Interviewer: An isoleucine on one of the target's strands sits where two loops of a nanobody meet. The target is a flavodoxin domain-containing protein from unclassified Euryarchaeota.

Target sequence: MKTLIVYDSKHGSTEKICNWIKEGIGDADICNVNNVSSLNYDLILVGSPIYFGKPLKSVISFLDDKRDELKNKRIIPFVVCIRNGKKYLSKLKKFIPNAEDGKIFRGRFLFHKLNKEECINFGRMMK

Starting nanobody: QVQLVESGGGPVEAGGSLRLSCAASGRTDDILAMAWFRQAPGKEREFLSVLNWDDGSTSIADSVKGRFTMSRDPAKITVYLQMNGLKPEDTAVYYCAASNWFNRRRYPNENQYGDWGQGTQVTVSS

Predicted starting complex, target first:
Amino acid sequence: MKTLIVYDSKHGSTEKICNWIKEGIGDADICNVNNVSSLNYDLILVGSPIYFGKPLKSVISFLDDKRDELKNKRIIPFVVCIRNGKKYLSKLKKFIPNAEDGKIFRGRFLFHKLNKEECINFGRMMK
Amino acid sequence: QVQLVESGGGPVEAGGSLRLSCAASGRTDDILAMAWFRQAPGKEREFLSVLNWDDGSTSIADSVKGRFTMSRDPAKITVYLQMNGLKPEDTAVYYCAASNWFNRRRYPNENQYGDWGQGTQVTVSS
């Protein structure tokens, strides 16, 4: 199974999460939305942090620009946020009408740290 | 962390009905799926049903389809398992589970779920 993890990140947390998801998958490509050259993959994970109540514009623009190419792909969205994950995942899914699933990761806030094992387990469950 | 509390189990005569409840508390804003499993004595844990919290849709295991129905009360963050036409082979501990992801391919797998209740006993007598 050929997997691509597509994301953008503002402060590095989403990038760390992508690397840990890859650790769980084993063999996956990670690419920032601005650097995607090919969507020829069996599975595409699309991730965004939430700032000011929205996924990053760069992720939304990527999904909008690639809508026709993505419509026949297996796509799993995920969000990184401190609260209201269901709402924000729903906002991201509006740009991926064929999305199968979705994952909510808790972002860093005060003494709350990213959960590495959760990310690795999520990757393992993608096989 | 999500806390799950099952209730509604107990003894019941064959052919009877029970409604199980599972109330979630704690970090419930990240729940994307809730499921029912059961474990009979000496058997592996068996998937029964899952509810996708995004749209309220459910999937039921073939072994209980037509007899068991899953539903929710989103205001109370509670799911239900309506069990009709109960048989002695339905005797088991029934577990509620929750996840912060809904995986359409792996939802029958117990490793999909990060939070589990303590279970409620259902005993069906002949």
């Amino acid at each position: 199974m050929k997997t691509l993890i597509v994301y953008d990140s503002k402060h590095g947390s989403t990038e760390k999460i992508c690397n840990w998801i890859k650790e769980g998958i084993g063999d996956a490509d990670i690419c920032n939305v601005n650097n995607v050259s090919s969507l020829n993959y069996d599975l595409i994970l699309v991730g965004s942090p939430i700032y000011f109540g929205k996924p990053l514009k760069s992720v939304i623009s990527f999904l909008d620009d690639k809508r026709d190419e993505l419509k026949n792909k297996r796509i799993i969205p995920f969000v990184v946020c401190i609260r209201n994950g269901k709402k924000y995942l729903s906002k991201l899914k509006k740009f991926i009408p064929n999305a199968e699933d979705g994952k909510i990761f808790r972002g860093r806030f005060l003494f709350h740290k990213l959960n590495k094992e959760e990310c690795i387990n999520f990757g393992r469950m993608m096989k | 962390q999500v806390q799950l509390v099952e209730s509604g189990g107990g003894p019941v005569e064959a052919g009877g009905s029970l409604r199980l409840s599972c109330a979630a508390s704690g970090r419930t804003d990240d729940i994307l799926a809730m499921a029912w499993f059961r474990q009979a004595p000496g058997k592996e844990r068996e998937f029964l049903s899952v509810l996708n919290w995004d749209d309220g849709s459910t999937s039921i295991a073939d072994s209980v389809k037509g007899r068991f129905t899953m539903s929710r009360d989103p205001a109370k963050i509670t799911v239900y398992l309506q069990m009709n036409g109960l048989k002695p082979e339905d005797t088991a501990v029934y577990y509620c589970a929750a996840s912060n992801w809904f995986n359409r391919r792996r939802y029958p797998n117990e490793n999909q779920y990060g939070d589990w209740g303590q279970g409620t006993q259902v005993t069906v007598s002949s």

How should we read the comparisons?

Designer: Every structure and binding effect here is computed, not measured. That isoleucine is target I104, with numbering sequential along each chain rather than by an antibody scheme. Each variant changes the binder and is compared with the template, the best design so far.

Interviewer: What does Q112L in CDR3 do?

Designer: It is superior by the score and becomes the template. Both side chains only graze target M125. Leucine may suit that greasy neighbour, but the contacts hardly explain the gain, and binder R105 loses its salt bridge to target E100.

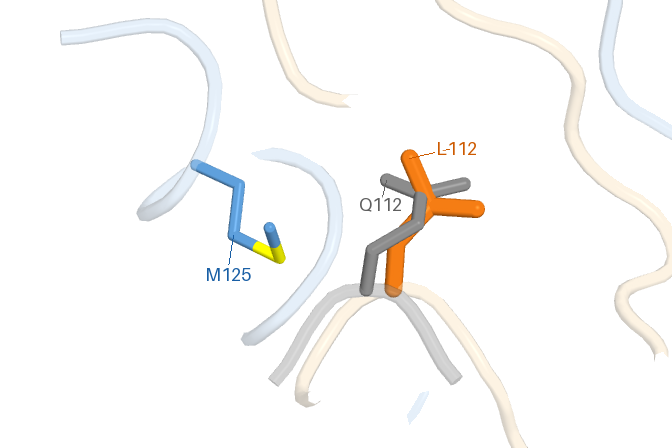
Q112L beside target M125, with the old side chain gray, the new one orange and target residues blue. The close-ups each come from a single predicted structure, whose polar contacts are dashed; the text counts only contacts that most of the models share.

Interviewer: And N100L, also in CDR3?

Designer: That variant is far inferior by the score. The asparagine hydrogen-bonds to target K103, E118 and the I104 backbone, while its own backbone pairs with I104. Leucine's side chain cannot hydrogen-bond, and no reliable binding pose emerges.

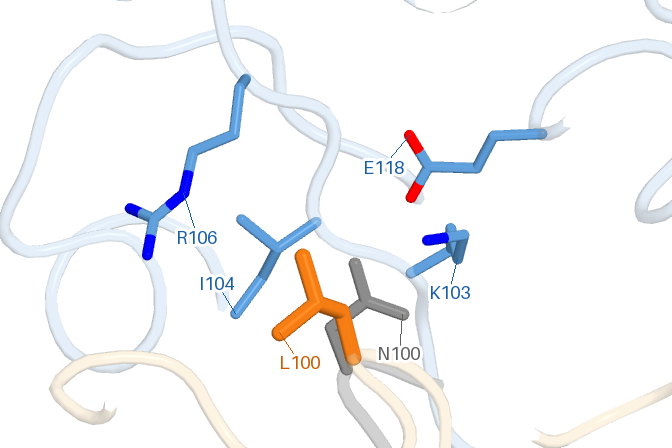
N100L with target K103, I104, R106 and E118.

Interviewer: What about R27D in CDR1?

Designer: By the score, it is inferior. A salt bridge replaces the like-charge pairing with target R106, but the arginine's packing there and its hydrogen bond to the target I82 backbone disappear. Binder D29 and D30 also lose contacts with target N84 and I104, so the new charge pairing seems to unsettle the loop.

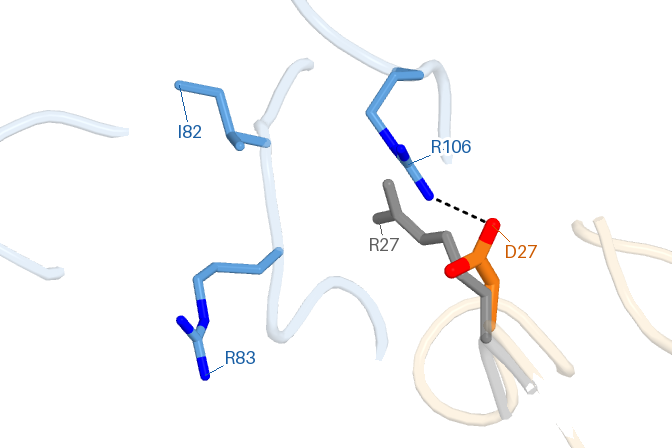
R27D with target I82, R83 and R106.

Interviewer: How does G114K in CDR3 fare?

Designer: It proves superior by the score and is kept. Glycine has no stable contact, whereas lysine just reaches target E118. The opposite charges plausibly help.

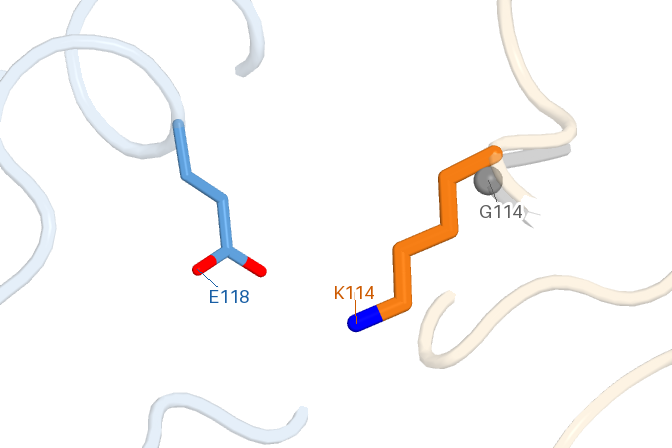
G114K near target E118.

Interviewer: What happens with F102H in CDR3?

Designer: The score rates it inferior. Backbone pairing with target G102 survives, but the ring's packing moves from target E100 to D101. Despite new contacts elsewhere, CDR1 loses backbone hydrogen bonds to target K86 and packing on L89. The smaller, more polar ring may shift how the binder sits.

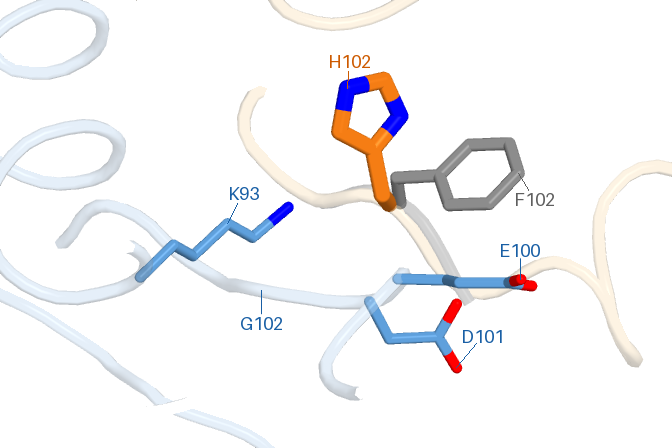
F102H with target K93, E100, D101 and G102.

Interviewer: And D54L in CDR2?

Designer: This one is superior by the score and carries forward. Aspartate hydrogen-bonds to target S90 and forms a salt bridge with K93. Leucine instead lies against K86, L89 and K93 on that helix. Lysines have long hydrocarbon stems, so this charged-looking patch can probably reward a nonpolar partner.

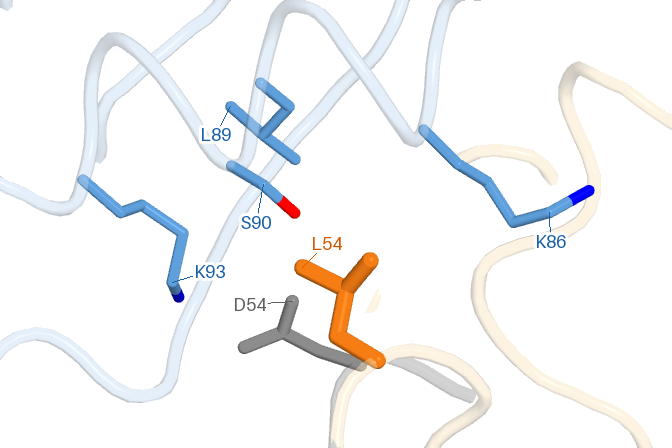
D54L with target K86, L89, S90 and K93.

Interviewer: What comes of R106Y in the binder's CDR3?

Designer: It is level with the template by the score and is not adopted. Arginine's hydrogen bonds to the backbone of target M125 and K127 give way to ring packing on M125 and M126. Binder R104 also loses some packing, and the exchange appears to be even.

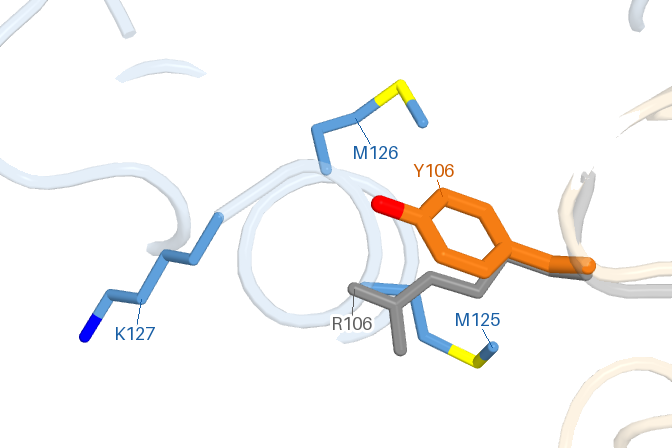
Binder R106Y with target M125, M126 and K127.

Interviewer: And R104G, in the same loop?

Designer: The score is essentially unchanged, so the template stays. Glycine gives up packing and salt bridges with target E100 and D101 but keeps the backbone hydrogen bond to D101. Relief from the like charge of target R74, plus new packing by binder F102 and R106, may offset the loss.

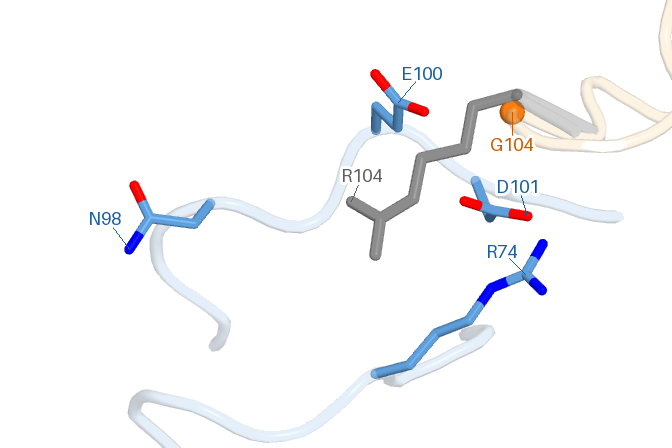
R104G with target R74, N98, E100 and D101.

Interviewer: What about L54E+F102R?

Designer: The pair is far inferior by the score. Glutamate swaps leucine's helix packing for a salt bridge to target K93. Arginine keeps the backbone pairing with target G102 and bonds to the E100 backbone, but brings positive charge near K93. Binder L32 also slips off target G102 and K103. Either change could be responsible.

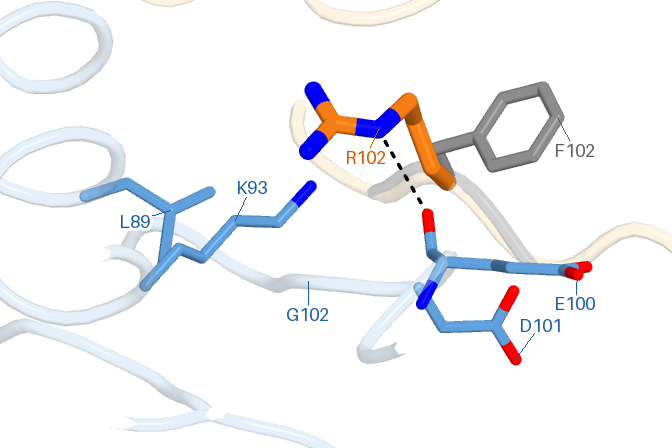
F102R with target L89, K93, E100, D101 and G102.

Interviewer: How does N100L fare on the present template?

Designer: Again it is far inferior by the score. This time there is a pose, and the backbone still pairs with target I104, but the side-chain hydrogen bonds to K103, E118 and the I104 backbone are gone. That suggests the amide itself matters.

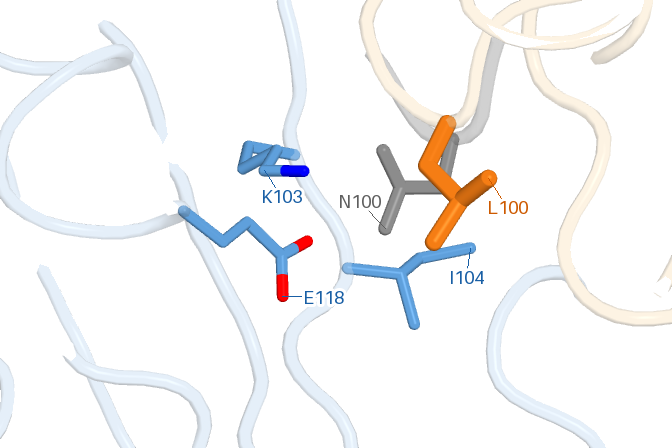
N100L with target K103, I104 and E118.

Interviewer: What does N103S in CDR3 do?

Designer: It comes out superior by the score and joins the template. Asparagine brushes target R74, D101 and M126, while serine brushes only D101. Binder R104 no longer sits near the like-charged target R74, which might help, though such faint contacts leave the cause uncertain.

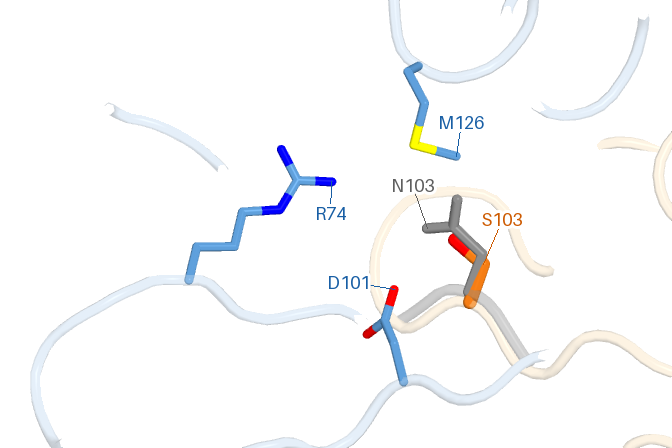
N103S with target R74, D101 and M126.

Interviewer: And I31Q in CDR1?

Designer: By the score it is a tie, and isoleucine stays. Either residue only skims target K86, so the position probably contributes little directly.

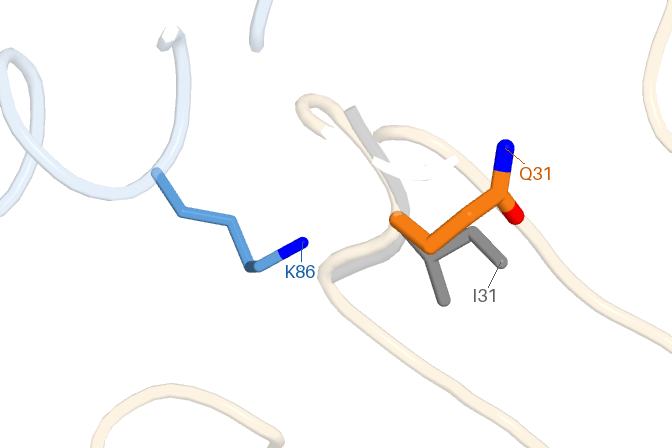
I31Q near target K86.

Interviewer: What about N52T+L112F, in CDR2 and CDR3?

Designer: Together they are far inferior by the score. Threonine drops asparagine's faint contact with target E100, while phenylalanine presses on target M125, which leucine only grazes. Binder L32 leaves target G102 and K103 for K86. The binder may be shifting, but neither change can be singled out.

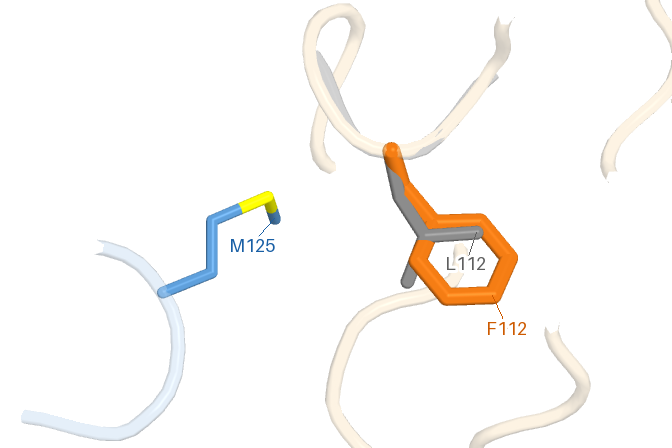
L112F beside target M125.

Interviewer: And D30F+R106Y, in CDR1 and CDR3?

Designer: That variant is superior by the score, and both changes are kept. Aspartate rests only on target I104, while phenylalanine nestles among C81, I82, R83, G85, I104 and R106. Tyrosine keeps a hydrogen bond to the target M125 backbone, loses the one to K127 and adds packing on M126. R106Y alone is neutral on an earlier template, which points toward the phenylalanine, although D30F is never tested alone.

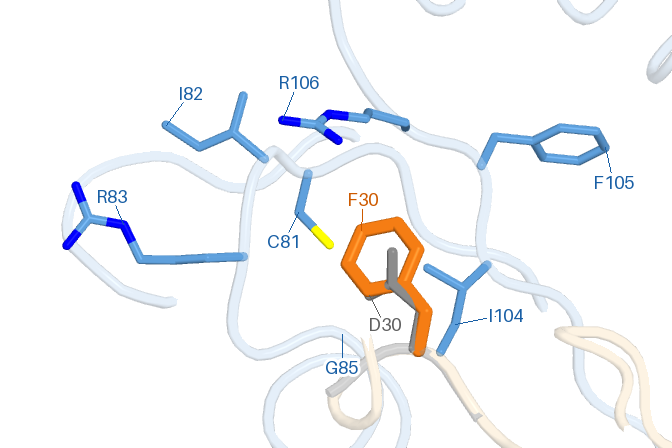
D30F with target C81, I82, R83, G85, I104, F105 and R106.

Interviewer: What follows from D29F+F30Y in CDR1?

Designer: The score ranks it far inferior. Position 29 loses its hydrogen bonds to the backbone of target N84, G85 and K86, and leans on I82 and R83 instead. Tyrosine hydrogen-bonds to target R106 and keeps I104, but no longer packs on C81, I82, R83 or G85. Either loss could account for the drop.

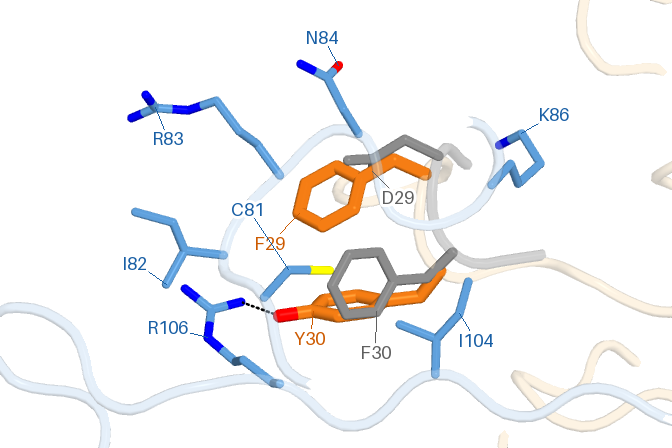
D29F+F30Y with target C81, I82, R83, N84, K86, I104 and R106.

Interviewer: And D29N?

Designer: It is inferior by the score. Asparagine still rests on target N84 and pairs with the K86 backbone, but the hydrogen bonds to the N84 and G85 backbone vanish. A carboxylate probably accepts bonds from this loop better than a neutral amide does.

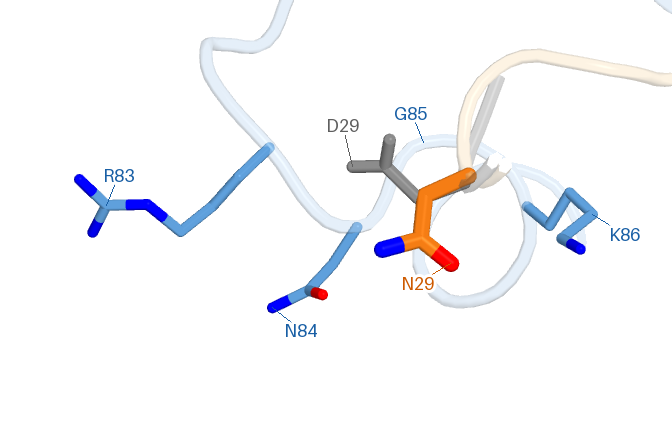
D29N with target R83, N84, G85 and K86.

Interviewer: Which design is best overall?

Designer: The one carrying D30F+D54L+N103S+R106Y+Q112L+G114K. It is far superior to the start by the score, and its interface is predicted with confidence.

Final sequence: QVQLVESGGGPVEAGGSLRLSCAASGRTDFILAMAWFRQAPGKEREFLSVLNWLDGSTSIADSVKGRFTMSRDPAKITVYLQMNGLKPEDTAVYYCAASNWFSRRYYPNENLYKDWGQGTQVTVSS

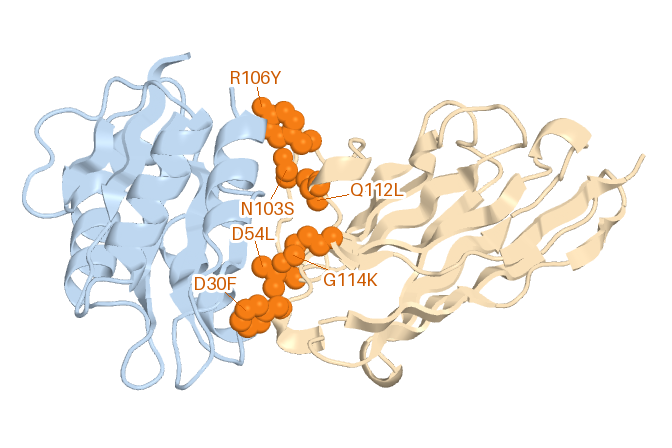
The final complex, target pale blue and binder pale orange, with side chains that differ from the start as orange spheres.

Interviewer: So what does this target want from a binder?

Designer: The predictions favor two precise polar contacts with nonpolar packing around them. Binder N100 supplies an amide for target K103, E118 and the I104 backbone, and binder D29 supplies a carboxylate for the loop at target N84. Nearby, they favor phenylalanine at binder 30 against target C81, I82 and I104, and leucine at binder 54 along target K86, L89 and K93.

Binder L32 on the target strand and W101 against target K103, F122 and M125 also carry the modelled interface, though neither is varied. The predictions further favor keeping binder R27 and F102, with serine at 103, leucine at 112 and a lysine at 114, which forms a salt bridge with target E118 in the final model. Binder positions 31, 104 and 106 tolerate the changes tried.

They disfavor leucine at binder 100, changes that loosen CDR1's hydrogen bonds to the target backbone, and salt bridges gained at the cost of packing.